Side-chain substitutions in a minibinder against an Imm1 family immunity protein

The target was an Imm1 family immunity protein from Actinomycetes, or possibly one domain of it. Its site combined a beta strand available for backbone pairing, a helix with a hydrophobic face, and polar and charged groups around the rim.

Target sequence: MLGVITNGNRAMIMAMDEPGDPGQHAVDPGAEGEEGGYRLGNGQVDRYDNSETVPLHVALDVVRELIDHGRRPATVAWHDDRG

Starting binder, 94 residues: SRRLAPELRFKIPPGSGELIFRKRVDGEPVEVDRRRDSARVKFEPDASPEEVSAAGRRALRDYLRERLRELEEEGDPEFDSLIRLIEALLEVLA

Modelled complex:
């Protein structure tokens, strides 16, 4: 399962565990600063470091690749979130 | 044991500004299930990757259009970022 949360500029992307898979999120190493405005499903609004999110256009590419090819694009780095 | 059949699931939780996608290799031959906060497309176990992609794209676009209409009707500015994401996704999935 792929979760996408946006603040309108960037997106937090989570790859949710299937049975036996660890959770992961997309990263943007070298991105500096942090942004807020990431509204979650429970109404909570989070802030994330920009290194823990990606530009919005990258998130759109991830979604397209998953729909079209059933995989994540090779150009996006992921961090393993052991949960 | 059979191979996992593809499944695409789409969910926007009620009152949420997030959009949840799921693609599974495991599924069953079923109809498109459209609910207010989710959509699910199941495929035959022998569906080709092209059939899965085309049906998934079409179902996601239909779901996103309906959800966009609902959010715009709601008029809550707290969903502006979600609306922009949906609009961008509809463009990418055109």
């Amino acid at each position: 399962m792929l979760g996408v949360i946006t603040n309108g500029n960037r997106a937090m992307i989570m790859a949710m565990d299937e049975p036996g898979d660890p959770g992961q999120h997309a990263v943007d190493p070298g991105a500096e600063g942090e942004e807020g405005g990431y509204r979650l499903g429970n109404g909570q609004v989070d802030r994330y470091d920009n290194s823990e999110t990606v530009p919005l256009h990258v998130a759109l590419d991830v979604v397209r690749e998953l729909i079209d090819h059933g995989r994540r694009p090779a150009t996006v780095a992921w961090h393993d979130d052991r949960g | 044991s059979r191979r996992l059949a593809p499944e695409l699931r789409f969910k926007i939780p009620p009152g949420s500004g997030e959009l949840i996608f799921r693609k599974r290799v495991d599924g069953e031959p079923v109809e498109v299930d459209r609910r207010r906060d989710s959509a699910r497309v199941k495929f035959e176990p022998d569906a080709s990757p092209e059939e899965v992609s085309a049906a998934g794209r079409r179902a996601l676009r239909d779901y996103l259009r309906e959800r966009l209409r609902e959010l715009e009707e709601e008029g809550d500015p707290e969903f502006d970022s979600l609306i922009r994401l949906i609009e961008a996704l509809l463009e990418v999935l055109a």

All structures and outcomes were computed rather than measured, so each effect on binding is a prediction.

In the starting model, the binder's second strand ran alongside the target's first, with binder Leu19 and Phe21 making backbone hydrogen bonds to target Val4 and Leu2, respectively. Two binder helices covered target Leu60, Val63 and Ile67. At the rim, salt bridges joined binder Arg57 to target Asp68 and binder Glu78 to target Arg39. Each variant was made from the working design, meaning the best so far, and compared with it.

The arginine 57 to aspartate variant was predicted to perform worse against the target than the starting design. Arg57, in the binder's first helix, had paired with target Asp68, and with aspartate the binder could not be placed reliably. Turning an attraction into a meeting of two negative charges was the likely cause.

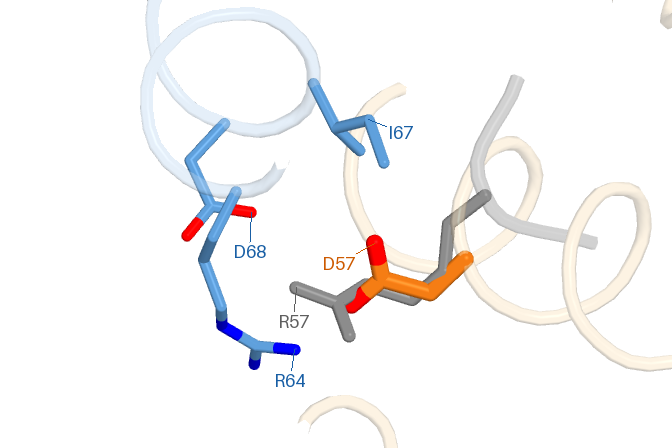
Arginine 57 to aspartate, with the old side chain gray, the new one orange, and target Arg64, Ile67 and Asp68 blue. Here and below, any dashes link polar atoms that lie close in one sampled model; the description keeps to bonds found in a majority of the models.

Following the substitution of binder leucine 60 to glutamine, the modeled complex showed impaired binding. This first-helix leucine had rested against target Ile67, whereas the variant had no dependable docking position. A polar amide was probably a poor partner for that hydrocarbon side chain.

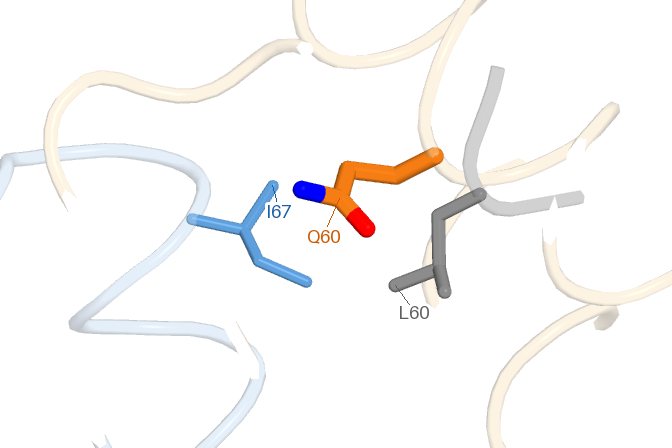
Leucine 60 to glutamine, with target Ile67.

According to the structural model, glutamate 18 to tyrosine left binding about the same. From the loop before the binder's second strand, glutamate had touched target Ile5 and hydrogen-bonded to the backbone of target Gly41. Tyrosine kept the first contact and exchanged the bond for contact with target Leu40, while binder Lys23 left target Leu66. The gains and losses may have canceled.

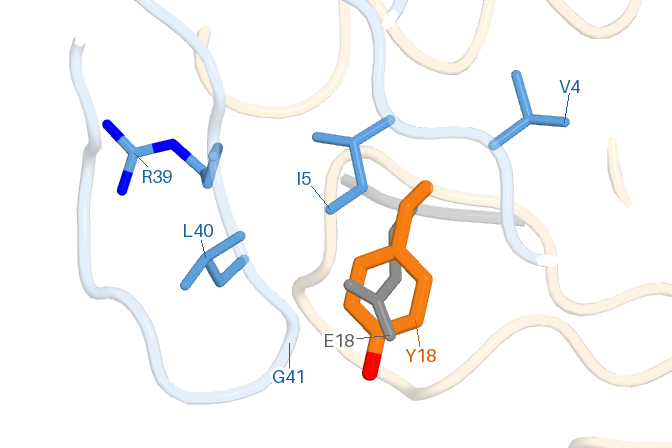
Glutamate 18 to tyrosine, with target Ile5, Leu40 and Gly41.

In the glutamate 18 to phenylalanine variant, the binder's predicted hold was essentially unchanged. Phe18 reached target Val4 and Val63 and took over the backbone bond to Val4 from binder Leu19. Binder Ser16 gained bonds to target Thr6 and Arg39, while binder Phe21 lost its bond to target Leu2. The strand register, meaning which residues pair across the strands, had changed without evident benefit.

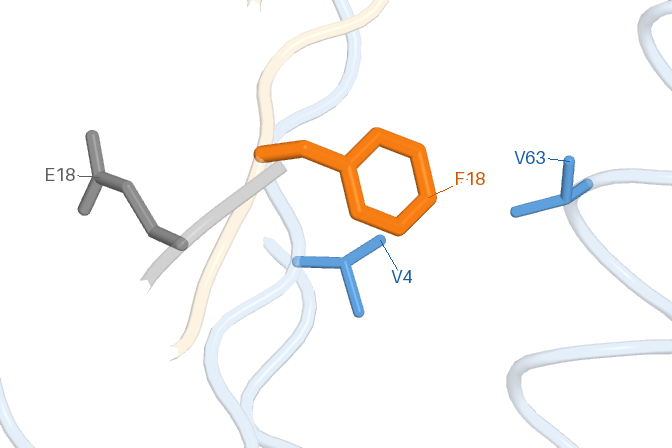
Glutamate 18 to phenylalanine, with target Val4 and Val63 and the old binder laid onto the new pose.

Engineered into the working design, leucine 89 to proline loosened predicted binding. Leu89, in the binder's second helix, had covered target Leu60 and Val63, and no trustworthy complex emerged with proline. Proline offers less hydrophobic reach and lacks the backbone NH that a helix uses, so both contact and fold may have suffered.

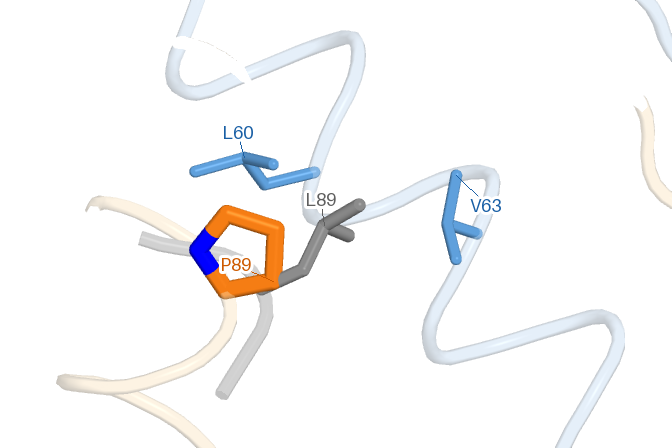
Leucine 89 to proline, with target Leu60 and Val63.

Together, phenylalanine 21 to tyrosine and serine 81 to phenylalanine left the predicted hold looser. Binder Phe21 had lain against target Leu2 and Val63. Binder Ser81 had fitted beside target Thr6 and Asn7, hydrogen-bonding to the latter's backbone. The variant's placement was uncertain. A buried hydroxyl at 21 or a bulky ring at 81 could have been responsible, but neither was tested alone.

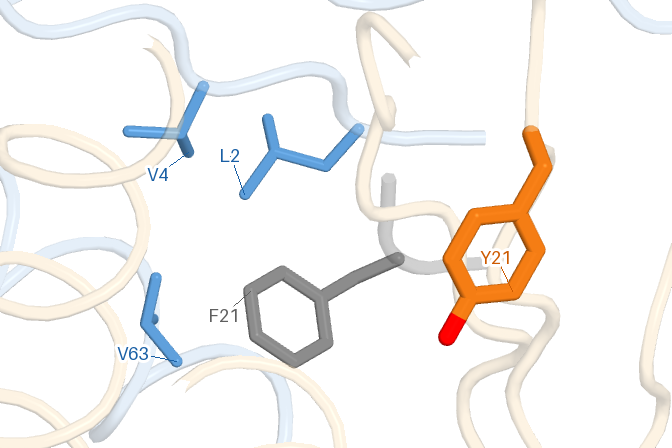
Phenylalanine 21 to tyrosine, laid onto the earlier design's pose, with target Leu2, Val4 and Val63.

The arginine 24 to tyrosine variant was predicted to perform on par with the working design. Neither residue at this second-strand position made lasting contact with the target. The binder shifted and its Lys23 left target Leu66 and Gly70, suggesting that those contacts mattered little.

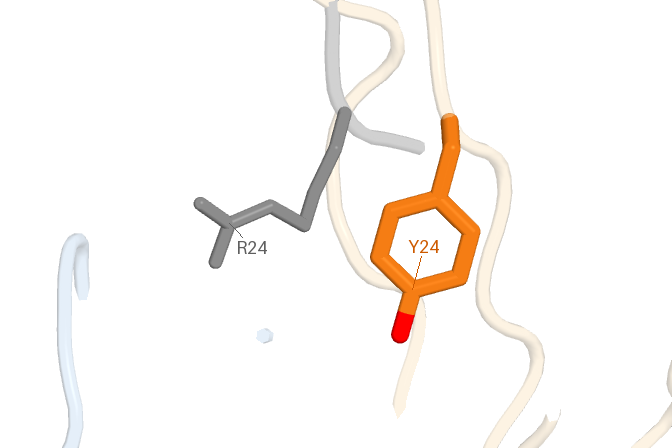
Arginine 24 to tyrosine, with the old binder laid onto the new pose.

Following glycine 15 to alanine, the modeled complex showed much the same binding. This loop position had no consistent target partner before or after, yet the binder moved. Its Phe10 reached target Leu2 and Val63, while its Glu18 left target Ile5 and Gly41 and its Leu19 lost the bond to target Val4. New hydrophobic contact may have offset those losses.

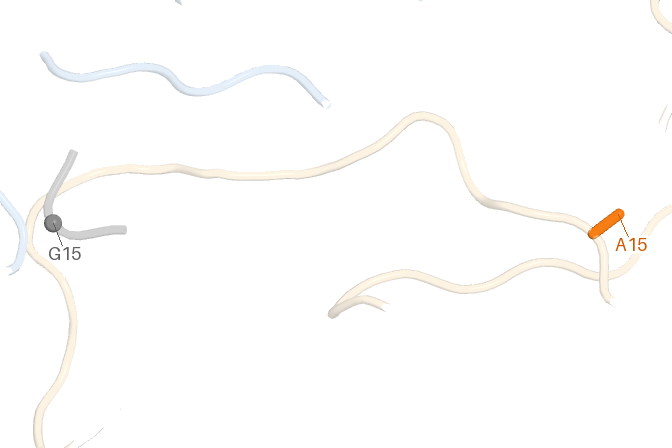
Glycine 15 to alanine, with the old binder laid onto the new pose.

According to the model, glutamate 18 to isoleucine increased binding. In place of glutamate's contacts with target Ile5 and Gly41, Ile18 lay against target Val4 and paired with its backbone. The register slipped by one residue, so binder Ile20 replaced Phe21 as the partner of target Leu2 and also met target Val63 and Leu66. Hydrophobicity alone seemed insufficient, since neither aromatic residue had helped at 18. Isoleucine branches close to the backbone and favors extended conformations, which may have suited strand pairing. This variant became the working design.

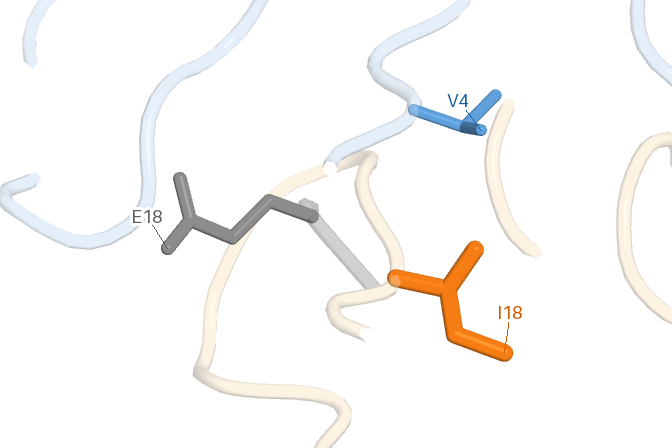
Glutamate 18 to isoleucine, with target Val4 and the old binder laid onto the new pose.

In the isoleucine 20 to arginine variant, the predicted hold was far weaker. Binder Ile20 had occupied the hydrophobic patch at target Val63 and Leu66, and with arginine no bound arrangement could be assigned confidently. Keeping that register would presumably have buried a charge with nothing to compensate for its lost water.

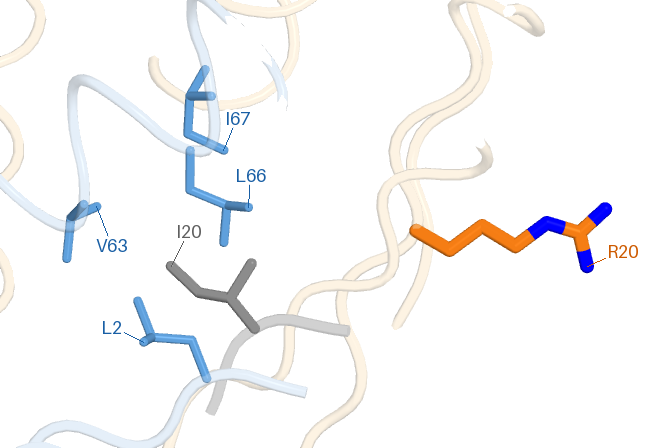
Isoleucine 20 to arginine, laid onto the earlier design's pose, with target Leu2, Val63, Leu66 and Ile67.

Introduced together, phenylalanine 21 to isoleucine and proline 49 to glutamine tightened predicted binding. In the working design, Phe21 had been beside target Met1. Ile21 instead paired with target Leu2 and contacted target Val63 and Leu66. The original register returned, with binder Leu19 bonded to target Val4, binder Ile18 against target Ile5, and binder Ile20 against target Met1. In the binder's first helix, Gln49 hydrogen-bonded to the backbone of target Asp68, where proline had made no lasting contact. Either substitution could have supplied the gain, and both were carried forward.

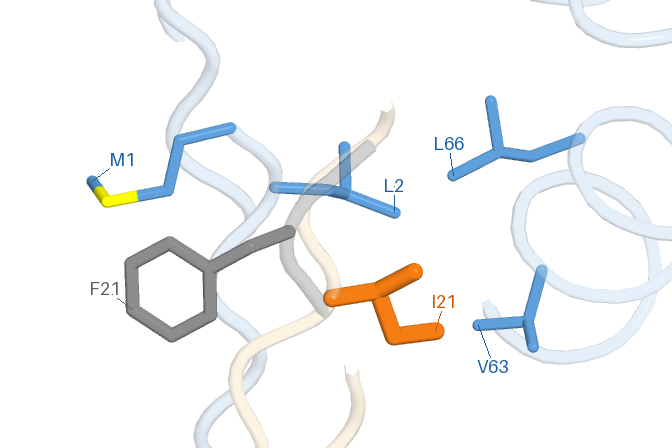
Phenylalanine 21 to isoleucine, with target Met1, Leu2, Val63 and Leu66.

Glycine 17 to histidine left the predicted hold looser than that of the new working design. The loop glycine had only grazed the target, around Val4, Ile5 and residues 39 to 41. Histidine contacted target Arg39 and Leu40 and made a backbone bond with the latter. These added contacts did not explain the loss, though the loop may have needed glycine's backbone freedom.

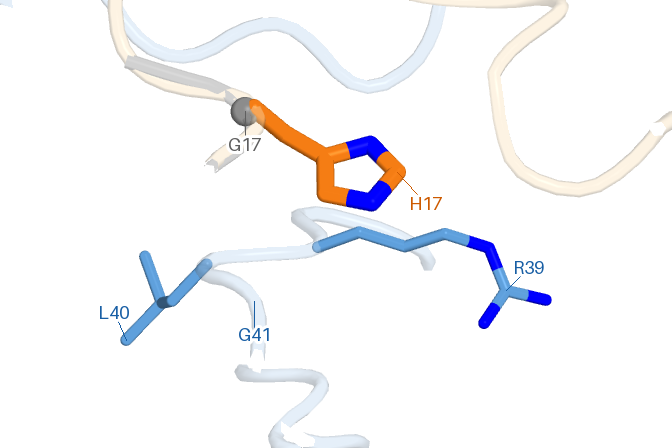
Glycine 17 to histidine, with target Arg39, Leu40 and Gly41.

The binder's alanine 39 to leucine variant was predicted to perform far worse than the working design. Neither residue at this third-strand position engaged the target steadily, but binder Lys23 lost a hydrogen bond to target Gly70 and binder Leu93 left target Arg64. The effect seemed indirect, perhaps arising from crowding within the binder's own fold.

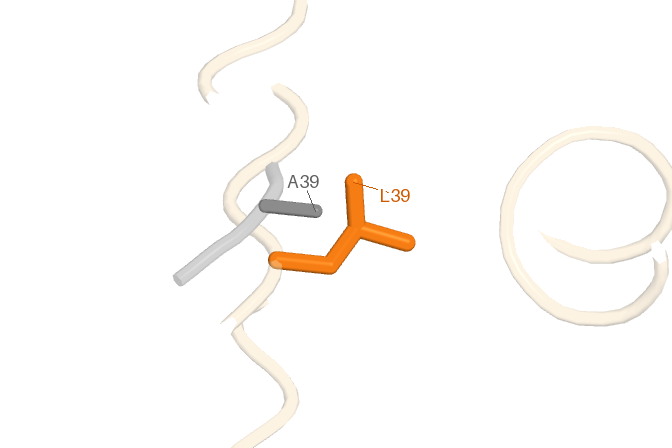
Alanine 39 to leucine in the binder.

Following glutamate 78 to alanine, the modeled complex showed improved binding. The loop's salt bridge to target Arg39 gave way to a hydrogen bond from the backbone of Ala78. Binder Phe79 settled against the same arginine, and binder Ser81 gained a bond to the backbone of target Gly8. Exposed salt bridges often contribute little because water competes for both charges, and the smaller residue may have let the loop fit better. Ala78 joined the working design.

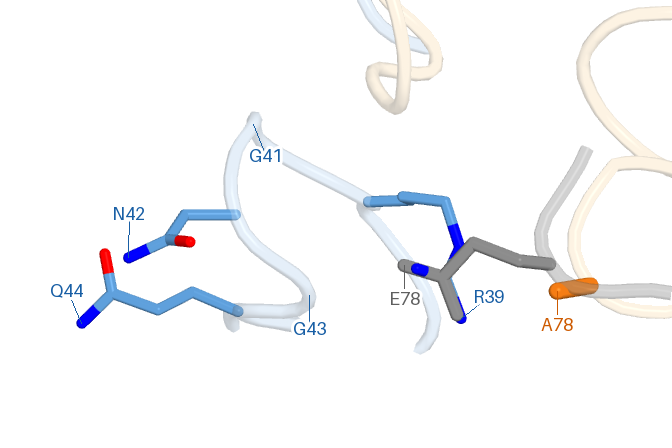
Glutamate 78 to alanine, with target Arg39, Gly41 and Asn42.

According to the model, binder leucine 60 to phenylalanine decreased binding. The ring kept leucine's contact with target Ile67 and also reached target Val63, but binder Leu85 lost touch with target Val4. Considered alongside the glutamine result, this suggested a position that needed a nonpolar side chain of limited size.

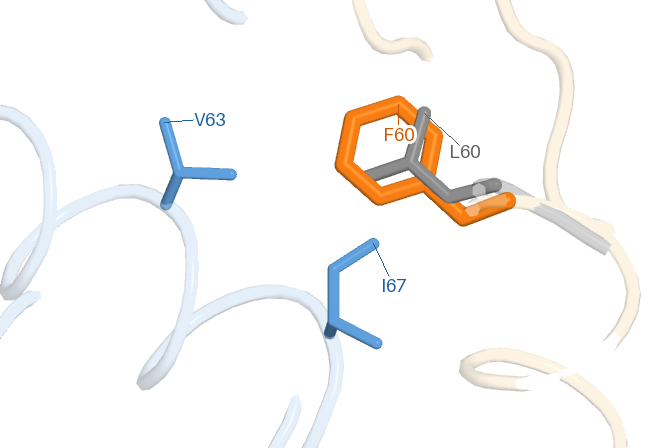
Leucine 60 to phenylalanine, with target Val63 and Ile67.

In the variant combining glycine 17 to histidine with serine 81 to glycine, the predicted hold was much weaker. Binder Gly17 had by now formed a backbone bond with target Arg39, whereas histidine merely brushed target Val4. Gly81 only skimmed target Thr6 and Gly8, without serine's hydrogen bonds to target Asn7 and Gly8. Losing the hydroxyl plausibly added to the harm, but histidine had been tested alone only in an earlier design, so the shares remained uncertain.

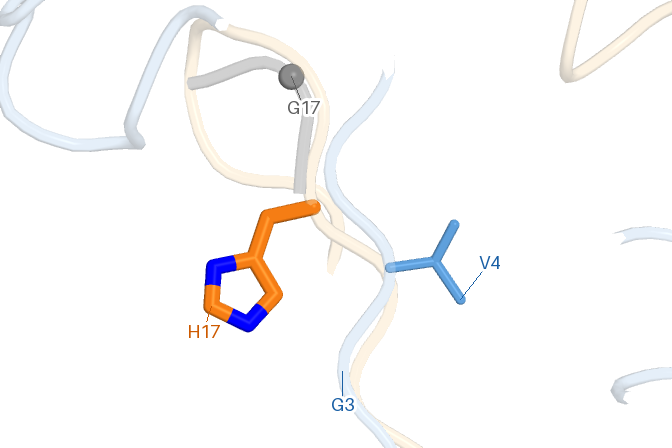
Glycine 17 to histidine, with target Gly3 and Val4 and the old binder laid onto the new pose.

Built into the working design, leucine 82 to asparagine greatly loosened predicted binding. This second-helix leucine had made only glancing contact with target Thr6, and asparagine had no regular partner. Binder Ala78 lost its bond to target Arg39, and binder Ser53 switched its hydrogen bonding to the backbone of target Ile67 and Asp68. Leucine may have braced the binder internally, a role ill suited to a polar residue that forms helices poorly.

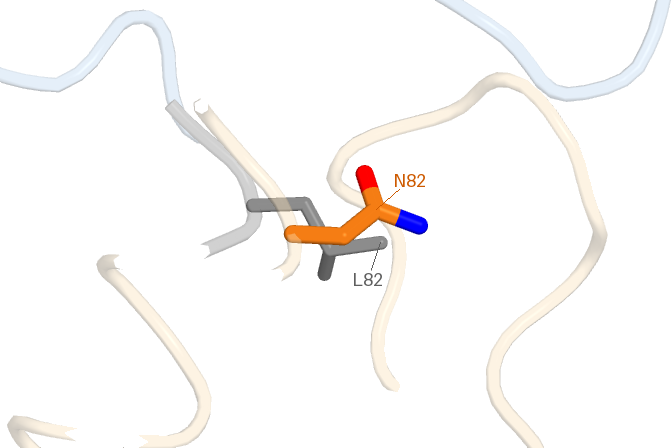
Leucine 82 to asparagine in the binder.

Glutamate 87 to arginine left the predicted hold about as it was. Neither side chain maintained contact with the target. This second-helix position probably faced solvent, where even a charge reversal could be tolerated.

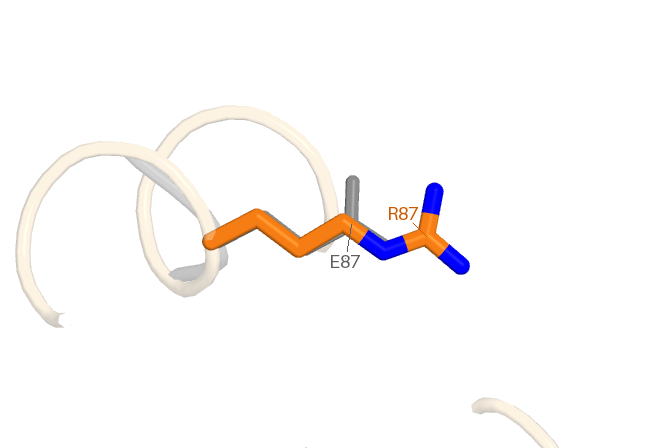
Glutamate 87 to arginine in the binder.

The variant combining binder leucine 60 to phenylalanine with valine 92 to alanine was predicted to perform worse than the working design. Phe60 again touched target Val63 and Ile67, and binder Leu85 again left target Val4. Ala92 gave up valine's contact with target Leu60 and scarcely reached target Arg64. Phenylalanine alone had already been unfavorable, and shortening residue 92 did not rescue it.

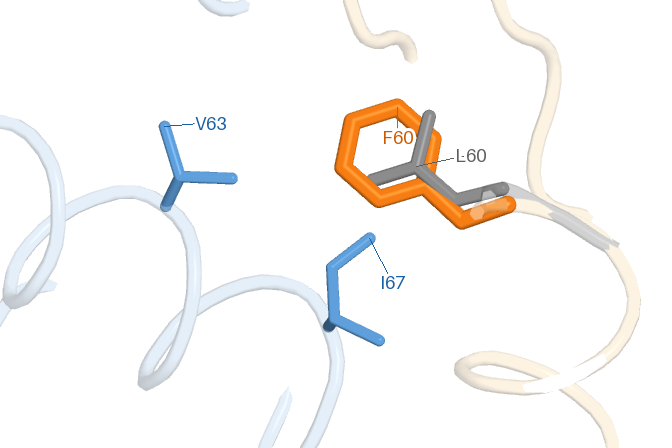
Leucine 60 to phenylalanine in the double variant, with target Val63 and Ile67.

The best design overall carried glutamate 18 to isoleucine, phenylalanine 21 to isoleucine, proline 49 to glutamine and glutamate 78 to alanine. It was predicted to bind far better than the starting design, and its interface was modeled with confidence.

Final sequence: SRRLAPELRFKIPPGSGILIIRKRVDGEPVEVDRRRDSARVKFEPDASQEEVSAAGRRALRDYLRERLRELEEEGDPAFDSLIRLIEALLEVLA

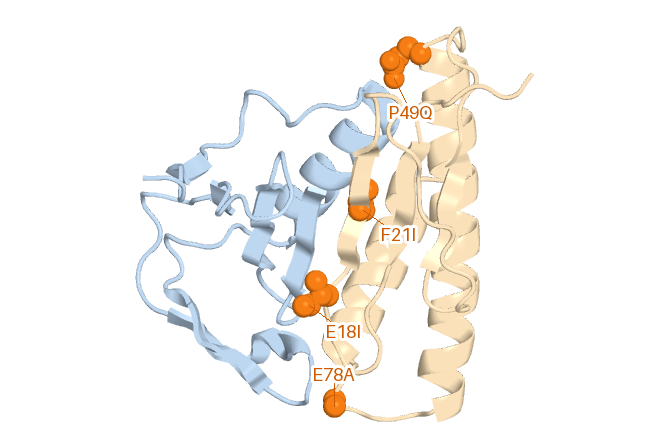
The whole final complex, with the target pale blue, the binder pale orange, and side chains that differ from the start as orange spheres.

The predictions favored a binder that paired with the target's first strand and covered the neighboring hydrophobic helix. Binder Leu19 and Ile21 supplied backbone bonds to target Val4 and Leu2, supported by a branched, nonpolar isoleucine at 18. Aliphatic side chains at binder positions 21, 60, 89 and 92 covered target Leu60, Val63, Leu66 and Ile67. At the rim, the favored design met target Asp68 with a positive Arg57 and the polar Gln49 and Ser53. Near target Arg39 and Thr6 to Gly8, it used the small residues Gly17, Ala78 and Ser81.

The predictions argued against polar or charged residues on the hydrophobic patch, a negative charge facing target Asp68, proline within the binder's second helix, and added bulk at binder positions 17 and 60. They also favored keeping binder Ala39 and Leu82, which had little contact with the target but may have held the binding surface in shape.